A nanobody against nicotinate-nucleotide adenylyltransferase

This site on nicotinate-nucleotide adenylyltransferase from Aliagarivorans posed a mixed chemical problem. Proline and tyrosine rings offered nonpolar surface, but they lay among glutamines, an aspartate and exposed backbone, so a binder had to cover the rings without stranding the polar groups. Every structure and verdict on binding here came from prediction, and none was measured.

Target sequence: MQLIFGGSFDPIHQGHIQSALALLAHLNASSVSFIPNALSPLKQRQSLSPESRRALLELSLAPYPALSLDWREVQRGGSSYTVDTLRQLRREQPQQSLVFVMGQDSFNQLRRWREWQQLTDYAHLLVMARPGYQPDYPEPLAQWLAPRKVEQADSLRDSEAGKVYFCQLPPYPVSSTELREACAAGNWQWASDYLSAEVVNYIQQQGLYQGSA

Starting nanobody: EVQLQASGGGLVQAGGSLRLSCAASGRTFSFYNMAWFRQAPGKEREFVTAIRSYDGSTSYTDSVKGRFTISRDNAKNTVYLEMNSLKPEDTAVYYCATGFPFFGPPSRYEKFVNYWGQGTQVTVSS

Structure prediction before any mutation:
Amino acid sequence: MQLIFGGSFDPIHQGHIQSALALLAHLNASSVSFIPNALSPLKQRQSLSPESRRALLELSLAPYPALSLDWREVQRGGSSYTVDTLRQLRREQPQQSLVFVMGQDSFNQLRRWREWQQLTDYAHLLVMARPGYQPDYPEPLAQWLAPRKVEQADSLRDSEAGKVYFCQLPPYPVSSTELREACAAGNWQWASDYLSAEVVNYIQQQGLYQGSA
Amino acid sequence: EVQLQASGGGLVQAGGSLRLSCAASGRTFSFYNMAWFRQAPGKEREFVTAIRSYDGSTSYTDSVKGRFTISRDNAKNTVYLEMNSLKPEDTAVYYCATGFPFFGPPSRYEKFVNYWGQGTQVTVSS
Repeated sequence: MQLIFGGSFDPIHQGHIQSALALLAHLNASSVSFIPNALSPLKQRQSLSPESRRALLELSLAPYPALSLDWREVQRGGSSYTVDTLRQLRREQPQQSLVFVMGQDSFNQLRRWREWQQLTDYAHLLVMARPGYQPDYPEPLAQWLAPRKVEQADSLRDSEAGKVYFCQLPPYPVSSTELREACAAGNWQWASDYLSAEVVNYIQQQGLYQGSA
Repeated sequence: EVQLQASGGGLVQAGGSLRLSCAASGRTFSFYNMAWFRQAPGKEREFVTAIRSYDGSTSYTDSVKGRFTISRDNAKNTVYLEMNSLKPEDTAVYYCATGFPFFGPPSRYEKFVNYWGQGTQVTVSS
């Protein structure tokens, strides 16, 4: 079983890392691949260079052998669609149980994702749900979800794809947006609550996020 | 939602022992970091010890290492604090807490707490 974390990771922080480690243990999975998306042209103007993004991810993941970086979405270029990434991973690993990890807010918007109904043809979905949060999903999402939803993590081991599992995790007290704002304001003591010393030092030495107002 | 019920406090002589319990309820207890904090009279609340639920790893503040032991019974959803060789300096209200795994210096750990239990008084007489 391999877990897949998608997202911007701008920056990656301890919330991402500790959630990945917790899920690795809970699912008794082999590894976690972090697969950063390719940023839109507008977001690229507002974000780090690809080199700086990669460096921060590598520094952040280096202490954790079970966590790895997969740069394919950035290397592929163009629009970053999760269905294309999962299809590629399935072709490379026809027999592997693949679990795509996503947040509750992303799942609430799943219908906006390209070919969202076919995602489970290539992987399981794991939704990091908020404790006590139980929304009524609108159609057609509710109808699509019902036959795919499983209540036990062990059900994800029985097949390579096709299931949706909701897993409740404690809220992490910071977002990447707040961290970018803290770096821009020079609030390094606050940023060091959520980023390692090596990551904070790299951000400072390279002047990352500091030109923003 | 998580509810925490702490018990086991009381009055004890220096060199004595106490066992605190914290019973947790809720749907996500298996992912939570469980911790004990304490607040002595006139002082800020401070970190004492934590156990990470997903791998059982433990951490302790220096002043309690070798004297205090945190443990967890997953079947009962209960965390214990065994306090041995108690000193008057251990006198405090002890709080059970749960939240995200801690990162950075202990002075910042409260930022990762999602829920606090009631305090239980521990008084160590000289």

Residues were numbered sequentially along each chain, not by an antibody scheme. Each design was made from the baseline, the best design up to that point, and compared with it.

The first design combined F100L and K111Y in the binder's CDR3 loop. Phe100 had lain against the target's Gly15, Gln18, Ser19, Pro170 and Tyr172, while Lys111 formed a salt bridge with target Asp193. The pair ranked lower. The binder shifted, Leu100 kept only Pro170 and Tyr172, and Tyr111 found no lasting partner. Either the lost packing or the lost charge pairing could have been responsible.

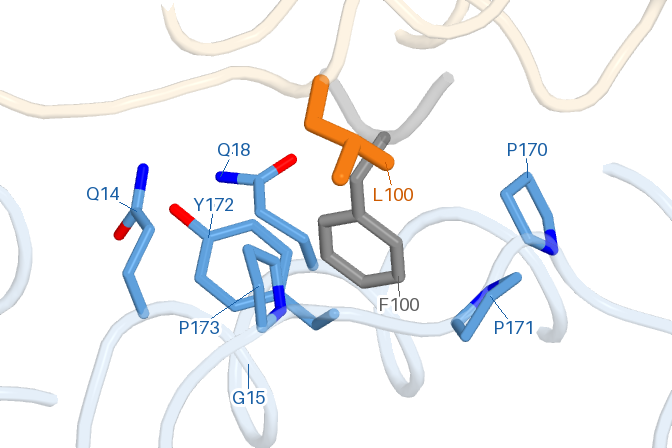
F100L, with the old side chain gray, the new one orange, and target residues including Gln18, Pro170 and Tyr172 blue. Only one of the repeated predictions is pictured each time, with dashes for its possible hydrogen bonds; some don't hold up in repeat predictions, and the text doesn't count them.

F100K changed the same phenylalanine, alongside N114D at a CDR3 asparagine that had hydrogen-bonded to the backbone of target Pro171. This was predicted to be very harmful. Lys100 lay along target Pro170 through Pro173 and took over that bond, while Asp114 only grazed Pro170. New charges may have been costly beside such nonpolar rings.

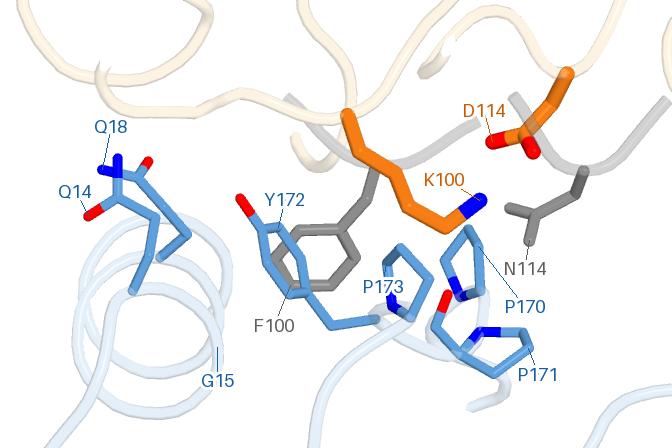
F100K and N114D near target Gln18 and Pro170 through Pro173.

In CDR1, Y32N replaced a tyrosine that rested on target Pro170. The design ranked far lower. No reliable binding arrangement emerged, suggesting that the starting interface depended on the tyrosine's packing.

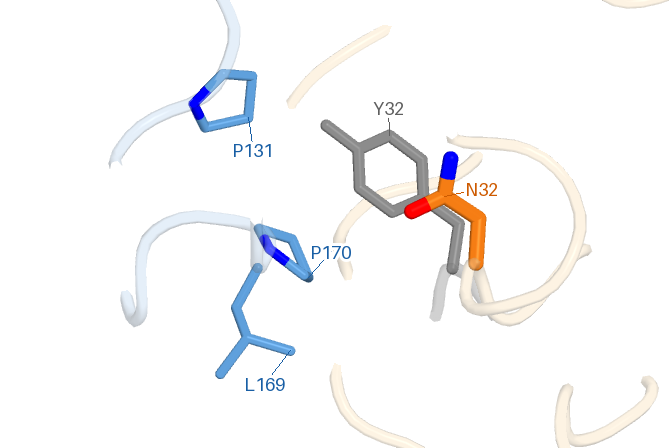
Y32N laid onto the baseline pose, beside target Pro131, Leu169 and Pro170.

Y32H exchanged that same ring on target Pro170 for a smaller, more polar one. The swap was predicted to be strongly harmful. The binder could not be placed with confidence, so aromatic character alone seemed insufficient.

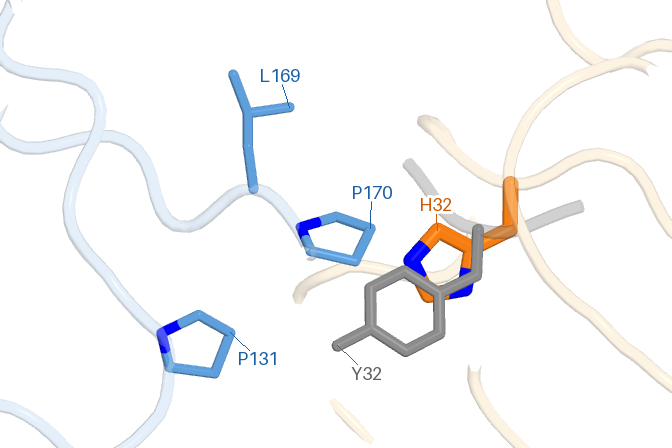
Y32H with target Pro131, Leu169 and Pro170.

R108S and K111T put small neutral residues in place of the CDR3 side chains that formed salt bridges with target Asp193. Together they ranked far below the baseline. The pose became uncertain, probably because positive charge near the aspartate helped locate the loop, although neither swap was tested alone.

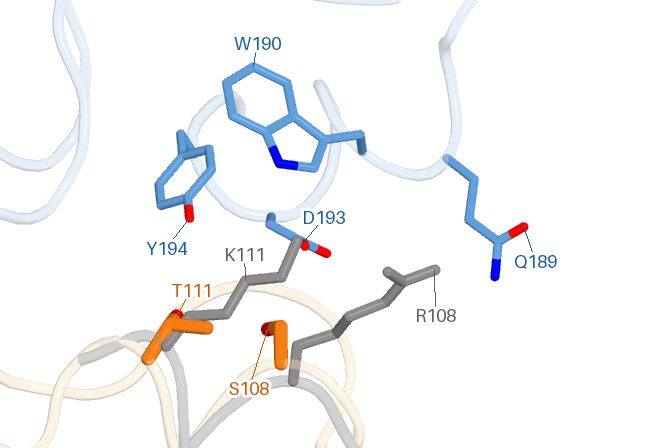
R108S and K111T near target Asp193 and Tyr194.

With Y32K, a flexible, charged chain replaced the tyrosine on target Pro170. The predicted harm was large. Again no dependable pose was found, consistent with losing the ring's packing and gaining nothing in return.

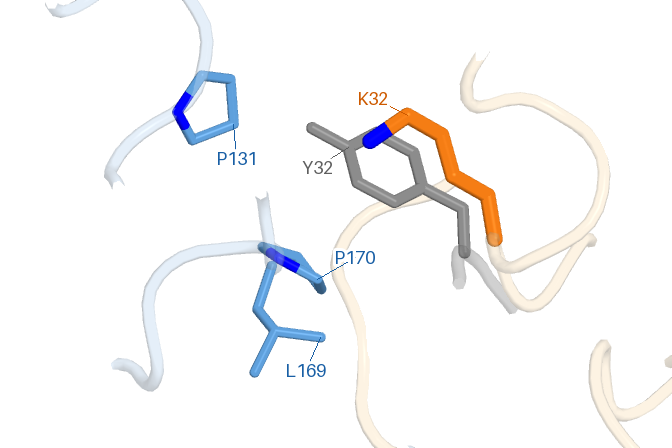
Y32K laid onto the baseline pose, near target Pro131, Leu169 and Pro170.

The next design, still built on the starting sequence, joined T28S in CDR1 to F103W in CDR3. Thr28 had touched target Gln168, and Phe103 had met target Gln14 and Asp193 through Ser196. It ranked higher, and both swaps entered the baseline. Ser28 made no persistent contact, while Trp103 kept most of the old packing and hydrogen-bonded to Gln14. The indole NH, which phenylalanine lacks, offered a plausible explanation, but the swaps were not separated.

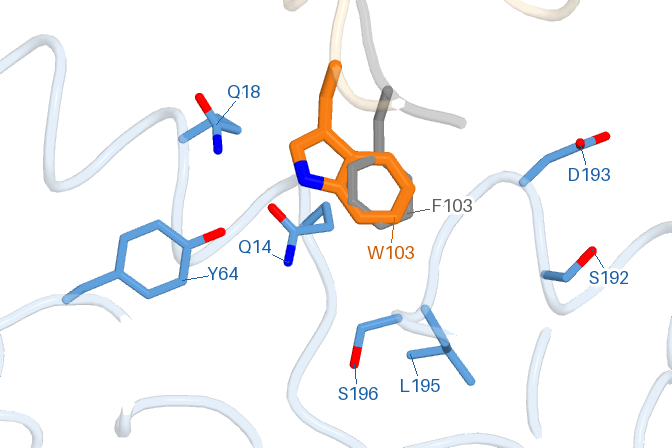
F103W among target Gln14, Asp193, Leu195 and Ser196.

R52Q in CDR2 came with N114W. In this baseline Arg52 only brushed target Gln18, and Asn114 was similarly loose against target Pro170 and Pro171. The combination was predicted to be very harmful. It gave no trustworthy pose, and the faint original contacts did not explain why.

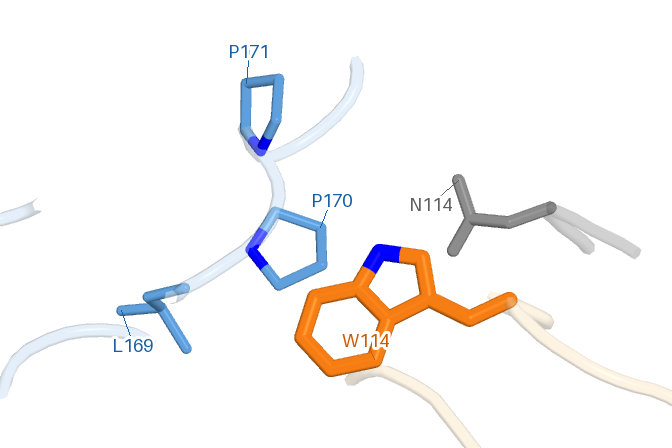
N114W beside target Leu169, Pro170 and Pro171.

Y32M and N114H changed the binder's tyrosine on target Pro170 and the asparagine skimming Pro170 and Pro171. This design ranked much lower. His114 met both prolines and bonded to the Pro171 backbone, but Met32 had no stable contact. Binder Phe31 also left target Ala22, and binder Tyr54 and Phe100 lost their hold on target Gln18. These losses may have outweighed the local gain.

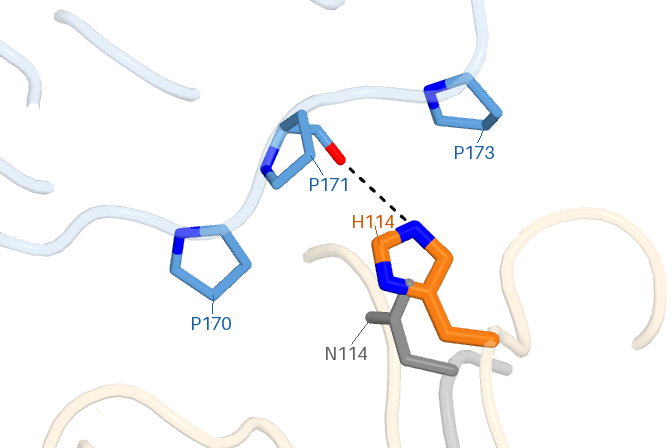
N114H with target Pro170, Pro171 and Pro173.

Y32G removed the side chain resting on target Pro170, while P101M replaced a CDR3 proline that touched target Gln18. The pair was predicted to be helpful and was carried forward. Gly32 had no steady partner, but Met101 reached the target's Gln14, Gly15, Gln18 and Tyr194. Hydrogen bonds appeared from binder Ser30 to target His26 and from binder Trp103 to the target's Asp193 backbone, although binder Phe31 and Tyr54 gave up some contacts. Methionine's reach may have compensated for the missing tyrosine, or glycine may have let the loops settle differently.

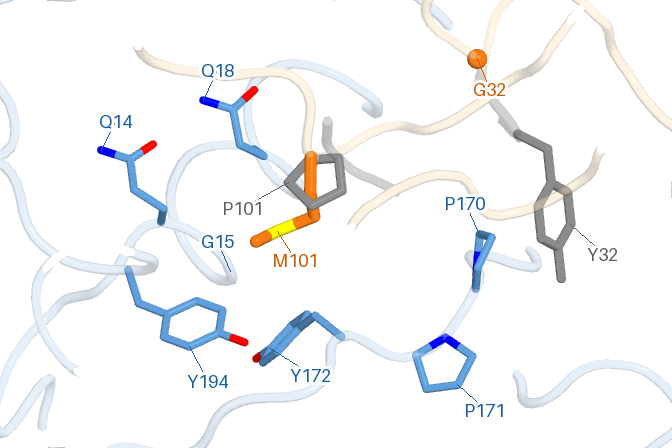
P101M and Y32G with target Gln14, Gly15, Gln18, Pro170 and Tyr194.

S30Q lengthened the CDR1 residue now hydrogen-bonded to target His26. The result ranked far lower. Gln30 scarcely reached the histidine, and binder Asn114 came off target Pro170. Serine's short reach probably suited a bond geometry that glutamine could not reproduce.

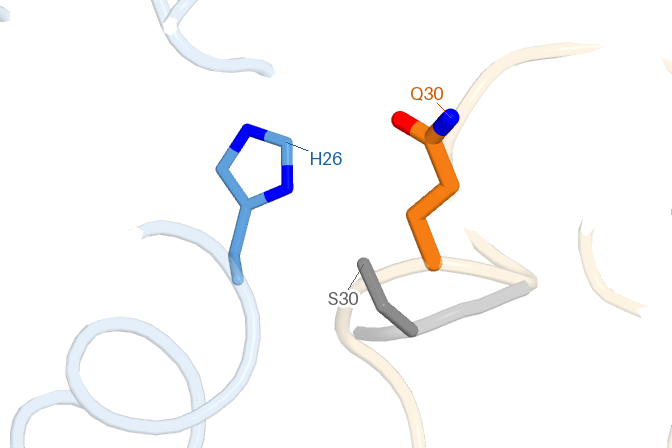
S30Q beside target His26.

F100W and F112Y enlarged two CDR3 rings. Phe100 had touched target Gln18, Ser19, Pro170 and Tyr172, and Phe112 had touched target Tyr194. The swaps were predicted to be harmful. Yet Trp100 kept the same partners and Tyr112 added target Pro173, so the contacts left the decline unexplained.

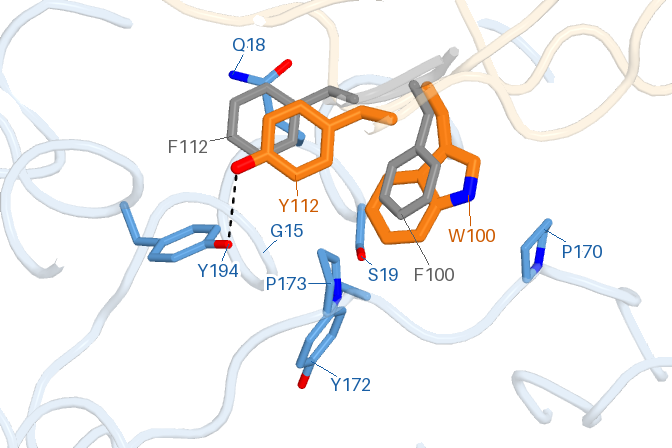
F100W and F112Y among target Gln18, Pro170, Tyr172, Pro173 and Tyr194.

F100L was then made alone, replacing the ring against target Gln18, Ser19, Pro170 and Tyr172. It ranked higher and became the baseline. Leu100 kept all but Ser19. Elsewhere, binder Phe112 met target Asp193, binder Asn114 bonded to the target's Pro171 backbone, and binder Tyr115 reached target Pro170. A smaller nonpolar residue perhaps let its neighbors sit closer. The lower rank of the first design could therefore have reflected K111Y or the different surrounding sequence.

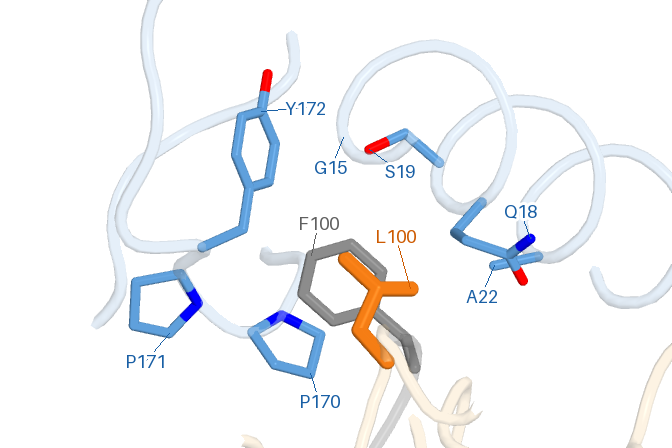
F100L near target Gln18, Ser19, Pro170 and Tyr172.

W103Y changed the binder's indole, which lay against target Gln14 and Asp193 through Ser196 and bonded to the Asp193 backbone. This swap ranked lower. Tyr103 touched target Gln14 and Gln18 and bonded to the backbones of Asp193 and Tyr194, but gave up the packing along Asp193 through Ser196. Broad coverage there apparently mattered more than added hydrogen bonding.

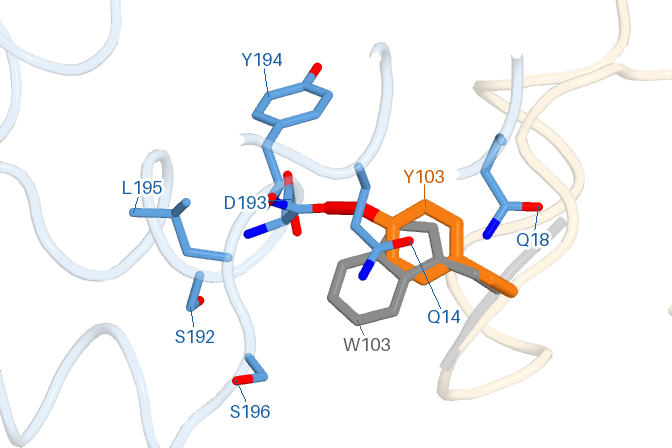
W103Y with target Gln14, Gln18 and Ser192 through Ser196.

Y54N and L100P replaced a CDR2 tyrosine on target Leu21 and the leucine on target Gln18, Pro170 and Tyr172. They were predicted to be highly harmful. Asn54 hardly touched the target, Pro100 traded Gln18 for target Pro171, and binder Trp103 lost its backbone bond. Reduced helix coverage or proline's constraint on CDR3 could have contributed.

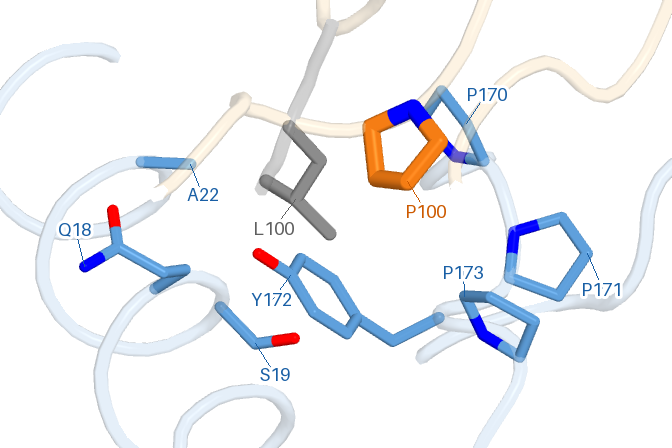
L100P near target Gln18, Pro170, Pro171 and Tyr172.

L100E put an acid at that same leucine, while F112Y added a hydroxyl to the ring against target Asp193 and Tyr194. The design ranked far lower. Its placement was unresolved, possibly because glutamate was costly to bury, although F112Y had also appeared in another lower-ranked pair.

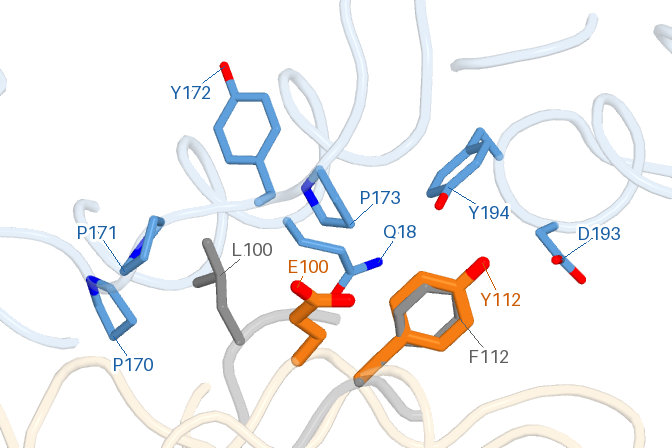
L100E and F112Y laid onto the baseline pose, with target Gln18, Pro170, Tyr172, Asp193 and Tyr194.

The best design overall carried T28S, Y32G, F100L, P101M and F103W. It ranked far higher than the start and had a confidently predicted interface.

Final sequence: EVQLQASGGGLVQAGGSLRLSCAASGRSFSFGNMAWFRQAPGKEREFVTAIRSYDGSTSYTDSVKGRFTISRDNAKNTVYLEMNSLKPEDTAVYYCATGLMFWGPPSRYEKFVNYWGQGTQVTVSS

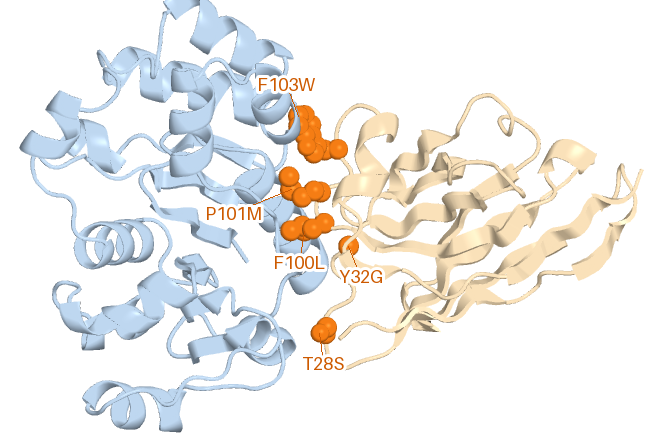
The whole final complex, with the target pale blue, the binder pale orange and side chains that differ from the start as orange spheres.

The predictions favored an interface carried mainly by nonpolar CDR3 side chains. These were a compact leucine at binder position 100 against target Gln18, Pro170 and Tyr172, a flexible methionine at 101 reaching target Gln14 and Tyr194, and a broad tryptophan at 103 along target Asp193 through Ser196. Around them, binder Phe31 covered target His26, Cys167 and Leu169, binder Tyr54 met target Leu21, binder Phe112 met target Tyr194, and binder Tyr115 met target Pro170.

They also favored keeping the binder's short Ser30, its Asn114 at the target's Pro171 backbone, and its basic Arg108 and Lys111, which ended at the target's Ser192 backbone and Asp193 respectively. Designs with charge, proline or tryptophan at binder position 100 ranked lower, though each carried a second swap. Replacing the binder's Tyr32 was disfavored in every case except glycine accompanied by Met101, so those two swaps were best kept together.